# Designing a helical binder for an archaeal phasin domain

How can a small protein grip a set of helices where greasy, flexible side chains lie among charged ones? It has to cover nonpolar surface without stranding a charge away from water or a partner. That is the problem posed by this archaeal phasin domain-containing protein, and our starting point is an 85-residue minibinder that meets it with two helices. Every structure and outcome here is an in silico prediction, with binding judged by a model's score for the interface.

Target sequence: MDDKELRSIAEKYAEQVAKMASEAGQVLDRTMAAMDASARQAYEEITRGSRPHTEEMKKLAKDIVGEIKNDIPRMRSELKELESKARQKLRNLQGK

Starting binder: SRKKELKRITAEIDFEIIMSMAEMWEKMRSKQQRRLQKIVEKAGPGSEAYIKLEKFLEKIDKEVEEFIEKQLKRAKEKLKKAEKE

A model of the two together, with the target as the first chain:
């Protein structure tokens, strides 16, 4: 197997890794969007209550929604890092 | 042969990536479930929001499990082919 053939196989494999990471990202996006929507609905149900302690519950719900929103870009970044690490391993196999 | 060894190495890389993805998923799911549980504790487990989340999580768990299982089968088949060559 010459270097050109090895590089072609490694590049084809890198495309497969990118596709796998993209598919995982789509599942993650649907999950996080649904959880964000459910958290907002729960926040609305809590805020319709007019009890004296409702203000603390409103703040807690708003903070939780914000934490979920912060997690989405972090998880996508971790998936991109996995893809990058796989590409580096493939470059190492092609010779350094 | 070099081709057989390359196939074995890529199957091992696939397995490592798949297991990392599964670990990330489990951590994320547990974290999000705990976060939403705090809200539901005030509204009760019978709230419409809690019921919708529980059903949605079951659907997503199936999709993630099927995705992971599919990728594991592909990696195992790749490894079997490399061992026979």
């Amino acid at each position: 197997m010459d270097d050109k053939e090895l590089r072609s196989i490694a590049e084809k494999y890198a495309e497969q890794v990118a596709k796998m990471a993209s598919e995982a990202g789509q599942v993650l996006d649907r999950t996080m969007a649904a959880m964000d929507a459910s958290a907002r609905q729960a926040y609305e149900e809590i805020t319709r209550g007019s009890r004296p302690h409702t203000e603390e519950m409103k703040k807690l719900a708003k903070d939780i929604v914000g934490e979920i929103k912060n997690d989405i870009p972090r998880m996508r970044s971790e998936l991109k890092e996995l893809e990058s690490k796989a590409r580096q391993k493939l470059r190492n196999l092609q010779g350094k | 042969s070099r081709k057989k060894e390359l196939k074995r190495i890529t199957a091992e890389i696939d397995f490592e990536i798949i297991m990392s993805m599964a670990e990330m998923w489990e951590k994320m799911r547990s974290k999000q479930q705990r976060r939403l549980q705090k809200i539901v504790e005030k509204a009760g487990p019978g709230s419409e929001a809690y019921i919708k989340l529980e059903k949605f999580l079951e659907k997503i768990d199936k999709e993630v499990e099927e995705f992971i299982e599919k990728q594991l089968k592909r990696a195992k088949e790749k490894l079997k082919k490399a061992e026979k060559e």

Each variant is made from the parent, the best design so far, and compared with it. Mutations are always in the binder.

## 1. F67->M

What happens when a ring in the second helix becomes a flexible methionine? Computed binding is about the same, and the parent stays. Binder F67 lies against target E23 and A24, whereas methionine only grazes E23. The contacts do not explain why the thinner packing costs so little.

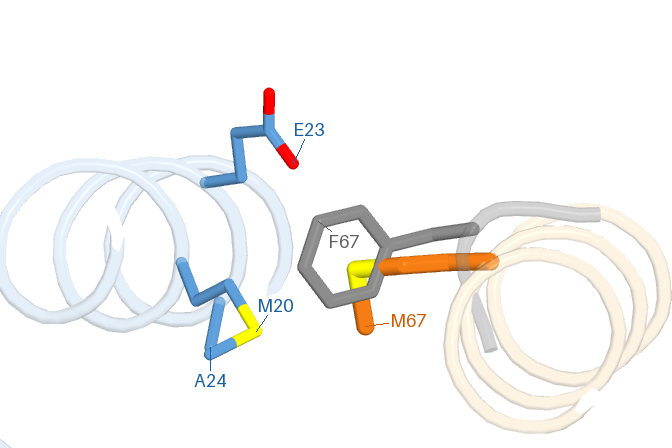
F67->M near target M20, E23 and A24, with the old side chain gray, the new one orange and target residues blue. Dashes in these pictures mark polar contacts in a single prediction; the text follows the consensus of the predictions, so the two can differ.

## 2. E16->P

How does a proline in the first helix fare? The predicted effect is neutral, so it is not kept. The salt bridge to target K89 disappears, as do hydrogen bonds from binder T10 and D14 to target Y13. These polar links seem dispensable here.

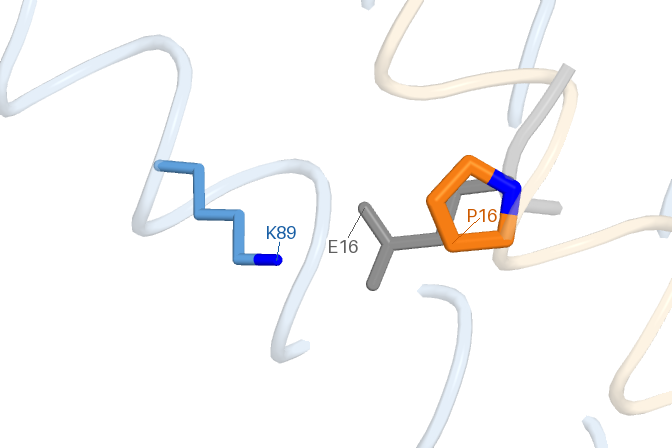
E16->P beside target K89.

## 3. R35->N + E48->K + L53->Y

What comes of changing two charges and adding a ring? This variant is superior by the score and becomes the parent. Binder N35 trades arginine's salt bridges with target E67 and D71 for a hydrogen bond to E67. Binder K48 removes a like-charge pairing with target E45, and binder Y53 brushes target M35 and I64. Relief of repulsion may help, but no mutation is tested alone.

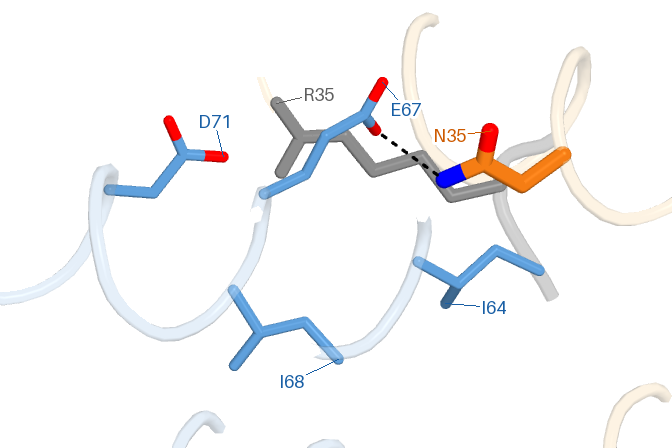
R35->N among target I64, E67, I68 and D71.

## 4. R2->Q

What does neutralizing a charge near the binder's N-terminus do? Computed binding goes down, and the parent stands. Arginine forms a salt bridge with target D3, while glutamine rests against target L6. The new packing apparently fails to repay the lost charge pair and contacts shed farther along the helix.

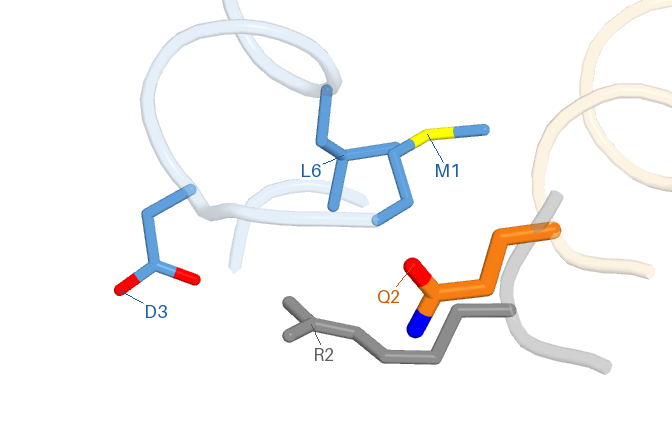
R2->Q near target M1, D3 and L6.

## 5. I9->V + E63->D + R74->Y

How do two shorter side chains and a tyrosine combine? The result is a predicted loss, and the variant is dropped. Binder V9 still meets target L93, but binder positions 63 and 74 give up salt bridges to target R30 and E23, respectively. Either broken pair could be responsible.

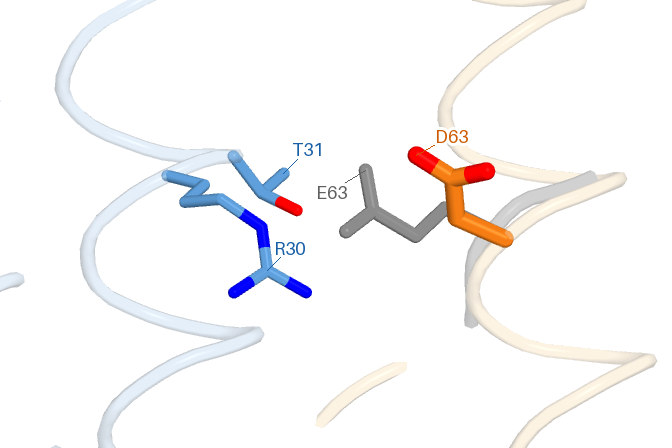
E63->D beside target R30 and T31.

## 6. S20->L + N35->R

What if leucine replaces a serine and arginine returns to position 35? The variant is inferior by the score and is set aside. Binder L20 contacts target L82, as serine does, and binder R35 regains its salt bridge with target E67. Elsewhere, binder M21 and M28 lose packing on target L79 and M35, respectively. An extra charge pair is no guarantee of improvement.

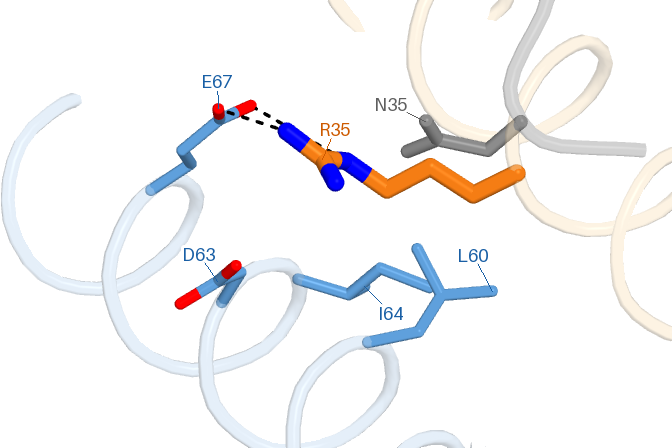
N35->R among target L60, D63, I64 and E67.

## 7. I13->S

What follows when a bulky nonpolar residue becomes small and polar? The predicted effect is positive, giving a new parent. Isoleucine sits against target A86, K89 and L90, whereas serine touches target V17. Binder L6 gains contact with target Y13, and binder I9 with target K89, although other contacts vanish. The smaller residue may let the first helix settle differently.

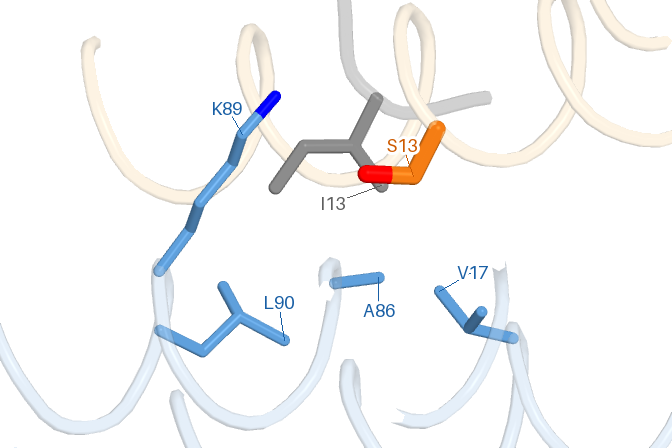
I13->S among target V17, A86, K89 and L90.

## 8. E5->V + I17->L + M24->Q

What is the net effect of moving polarity from position 5 to 24 while swapping isoleucine for leucine? Computed binding falls sharply, so the parent remains. Binder V5 only skims target L93, while binder L17 adds target A21 and L79 to its neighbors. Binder Q24 hydrogen-bonds to target E78 but loses methionine's contact with target L79. A polar amide may suit this greasy patch poorly, though the other mutations could share the blame.

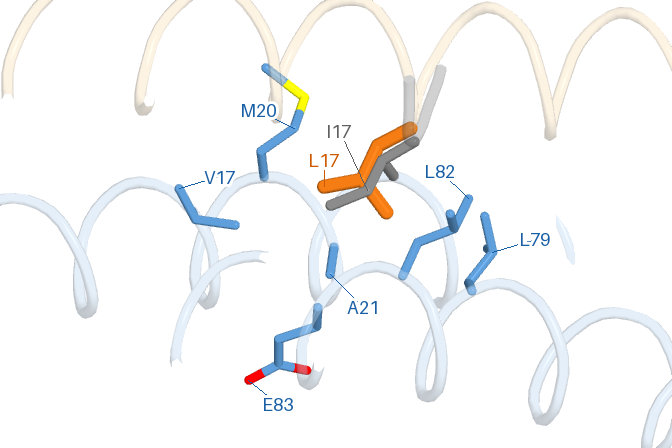
I17->L among target V17, M20, A21, L79 and L82.

## 9. K52->R + I60->R + F67->L

How does the second helix respond to two arginines and a leucine? A large predicted loss rules this variant out. Binder R52 preserves the salt bridge with target E45. Binder R60 brings charge against uncharged target T31 and A34, and binder L67 keeps target V27 but loses E23 and A24. Both the unpaired charge and the reduced coverage are plausible costs.

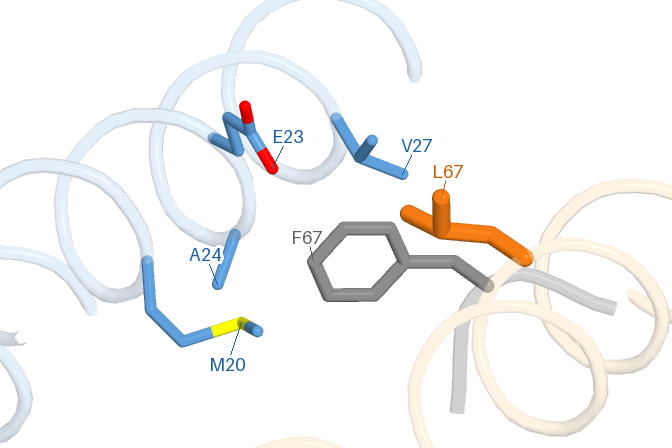
F67->L near target M20, E23, A24 and V27.

## 10. F56->T

What happens when this ring gives way to a small side chain with a hydroxyl? The score is essentially level, and the parent is retained. Phenylalanine covers target A34, M35 and S38. Threonine lets go of M35 but hydrogen-bonds to S38, perhaps an even exchange.

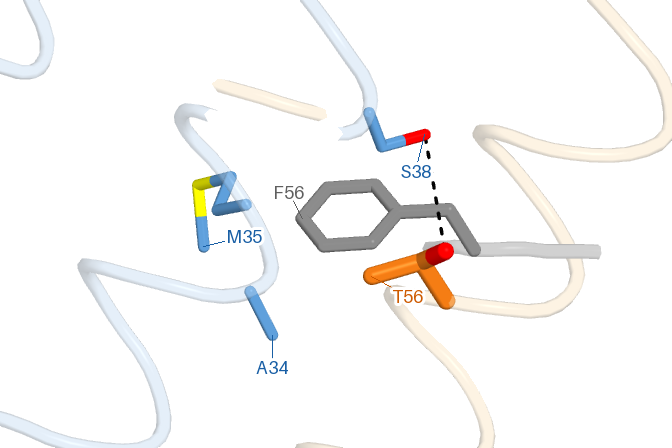
F56->T beside target A34, M35 and S38.

## 11. L6->R + Q32->S + A49->R

What do arginines in both helices do alongside a shortened polar residue? The variant is far inferior by the score and is discarded. The model cannot place it reliably, so only the parent offers clues. There, binder L6 nestles among target L6, A10, Y13, L90 and L93, binder Q32 meets target M35, and binder A49 meets target I46. Long, charged arginines probably fit these nonpolar surroundings badly.

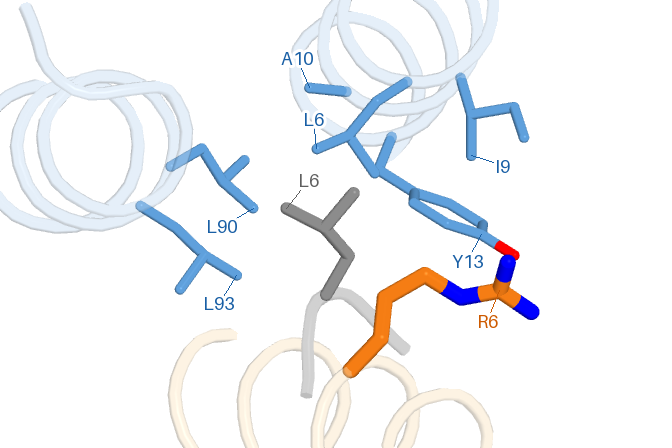
L6->R, laid onto the parent's pose, among target L6, I9, A10, Y13, L90 and L93.

## 12. R2->M + I9->R + E63->Q

What if arginine moves from position 2 to 9 and an acid becomes an amide? The combination is expected to reduce affinity and is not kept. Binder M2 adds contact with target L93. Binder R9, however, replaces packing on target K89 and L90 with glancing contacts, near the positive K89 and K96. Binder Q63 loses the salt bridge to target R30, another possible cost.

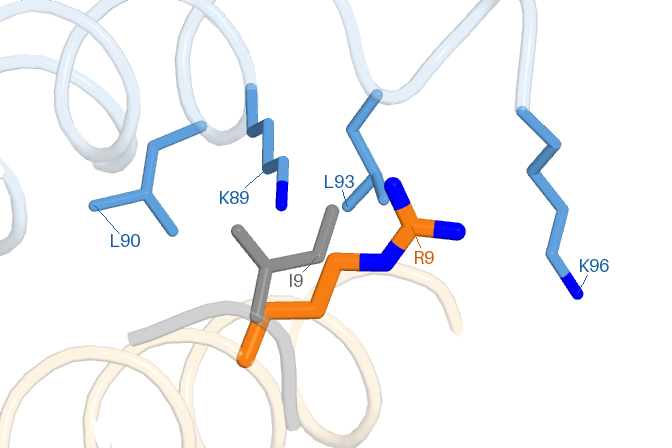
I9->R near target K89, L90, L93 and K96.

## 13. E5->K + M28->I

How does a charge reversal pair with a branched replacement for methionine? The predicted effect is negative, leaving the parent in place. Binder K5 touches target L93 just as glutamate does. Binder I28 keeps target D71 but exchanges target M35 and I72 for M75. Methionine's longer reach may matter, though it is not tested separately.

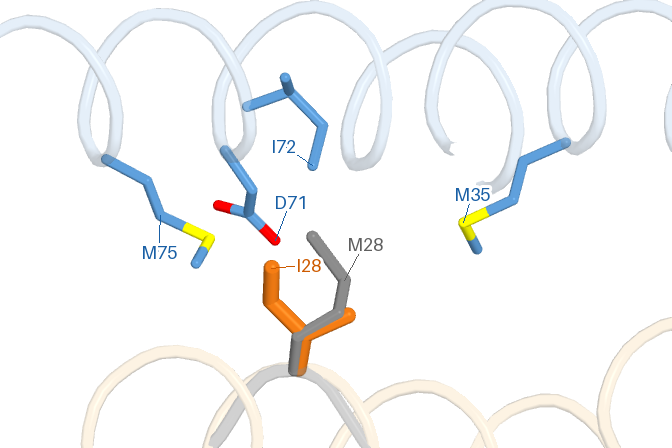
M28->I among target M35, D71, I72 and M75.

## 14. I17->Y + K31->R + Q32->N

What does a tyrosine do alongside two conservative swaps? Computed binding drops steeply, and the variant is rejected. No dependable bound arrangement emerges. In the parent, binder I17 fits against target M20 and L82, binder K31 pairs with target D71, and binder Q32 touches target M35. Tyrosine may be too bulky, but position 32 is also shortened in both variants that lose their pose.

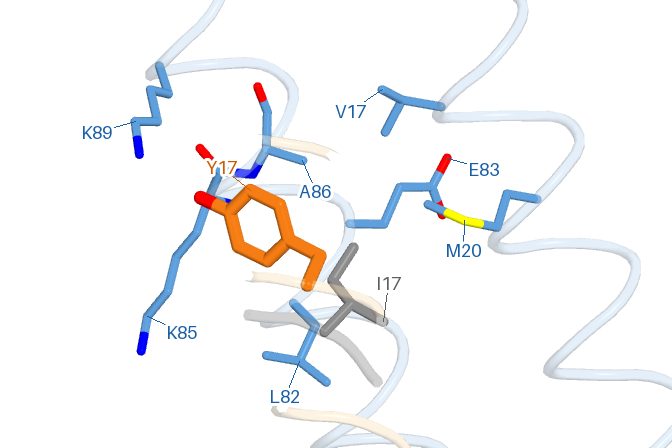
I17->Y near target V17, M20, L82 and A86.

## 15. I9->V + D14->K + Q71->N

How do two trimmed side chains fare with an acid turned into a base? Together they are expected to enhance affinity, and all three are carried forward. Binder V9 adds target L93 to its contacts with K89 and L90. Binder K14 keeps target M20 and gains a hydrogen bond to target Q16, while binder N71 stays on M20. Lysine's reach is a plausible contributor, but the credit belongs to the set.

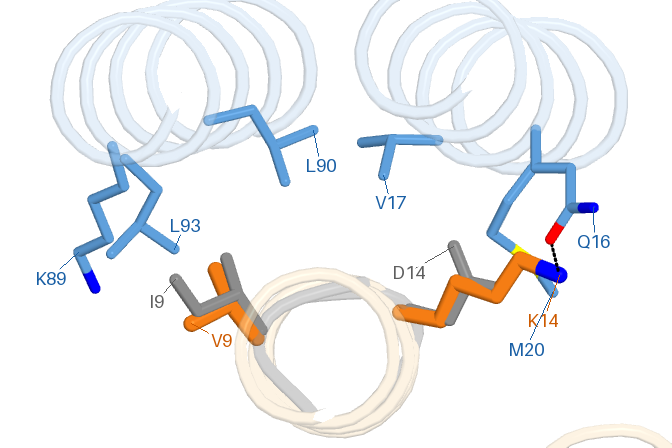
I9->V + D14->K with target Q16, V17, M20, K89, L90 and L93.

## 16. A43->G + F67->L

What happens when leucine at 67 comes with a glycine instead? The predicted effect is strongly negative, so the parent holds. Binder position 43 has only faint target contacts either way, though glycine can weaken a helix. Binder L67 again abandons target E23 and A24. Two large losses make leucine suspect, yet methionine's earlier neutral result suggests that a ring is not essential.

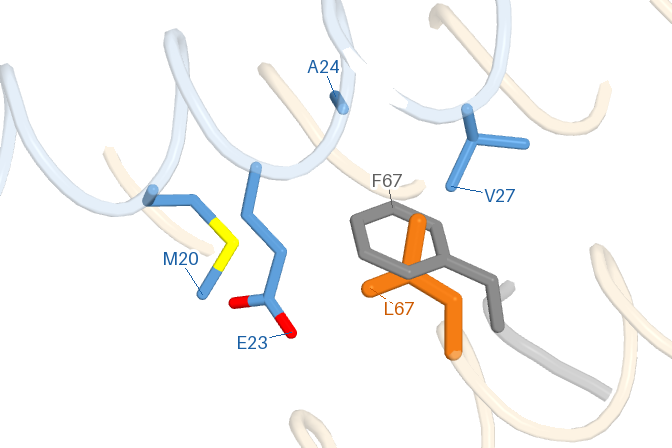
F67->L with target M20, E23, A24 and V27.

## 17. K31->F + F56->T

What if one ring is added and another removed? This brings a predicted gain, and the variant becomes the parent. Binder F31 rests on target E67, giving up lysine's salt bridge with target D71 and its closeness to the like-charged target R74. Binder T56 hydrogen-bonds to target S38, and binder Q32 now bonds to the backbone of target I64. Because F56->T alone is neutral in an earlier parent, F31 may drive the gain, though the two could cooperate.

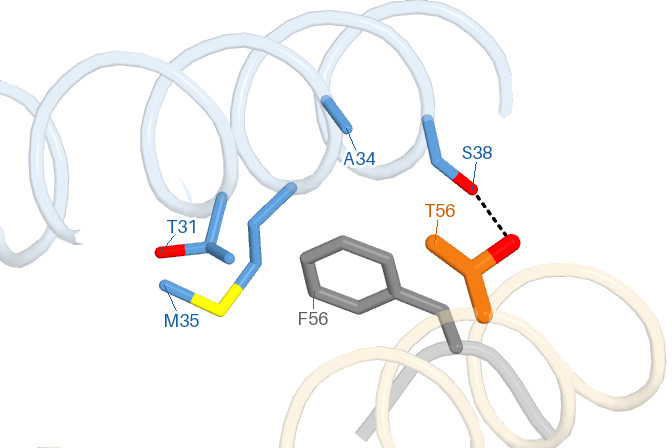
F56->T near target T31, A34, M35 and S38.

## 18. E63->D

What difference does one methylene make when the charge is unchanged? Computed binding goes down, and glutamate stays. Binder E63 forms a salt bridge with target R30 and leans on target T31, while aspartate makes no lasting contact. It seems too short, in keeping with the loss in variant 5.

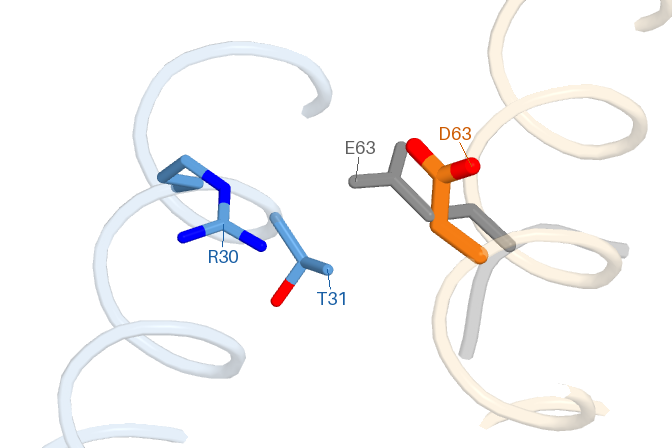
E63->D with target R30 and T31.

## What this target wants

Variant 17 is the best design overall, far superior to the start in predicted binding and modelled with a confident interface.

Final binder: SRKKELKRVTAESKFEIIMSMAEMWEKMRSFQQRNLQKIVEKAGPGSKAYIKYEKTLEKIDKEVEEFIEKNLKRAKEKLKKAEKE

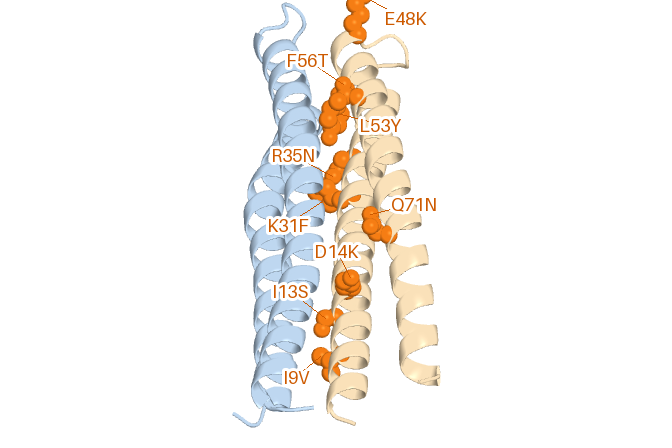
The whole final complex, with the target pale blue, the binder pale orange and side chains that differ from the start as orange spheres.

The predictions favor a long, mostly nonpolar contact face. On the first helix, binder L6 and V9 cover target L90 and L93, binder I17 spans target M20 and L82, and binder M24 and M28 meet target M75. On the second, binder Y53 and I60 cover target M35, and binder F67 lies over target E23, A24 and V27.

Single mutations give the firmest guidance for the binder: serine over isoleucine at 13, arginine over glutamine at 2, and glutamate at 63, long enough to reach target R30. Binder K14, F31, N35 and K48 arrive in favored combinations, and the full-length binder Q32 reaches the target's backbone.

With less certainty, since these mutations come in groups, the predictions argue against arginine at binder positions 6, 9 and 60, tyrosine at 17, glutamine at 24, isoleucine at 28, shorter residues at 32 and leucine at 67. They favor well-fitted nonpolar side chains, with charges placed where they can reach a partner.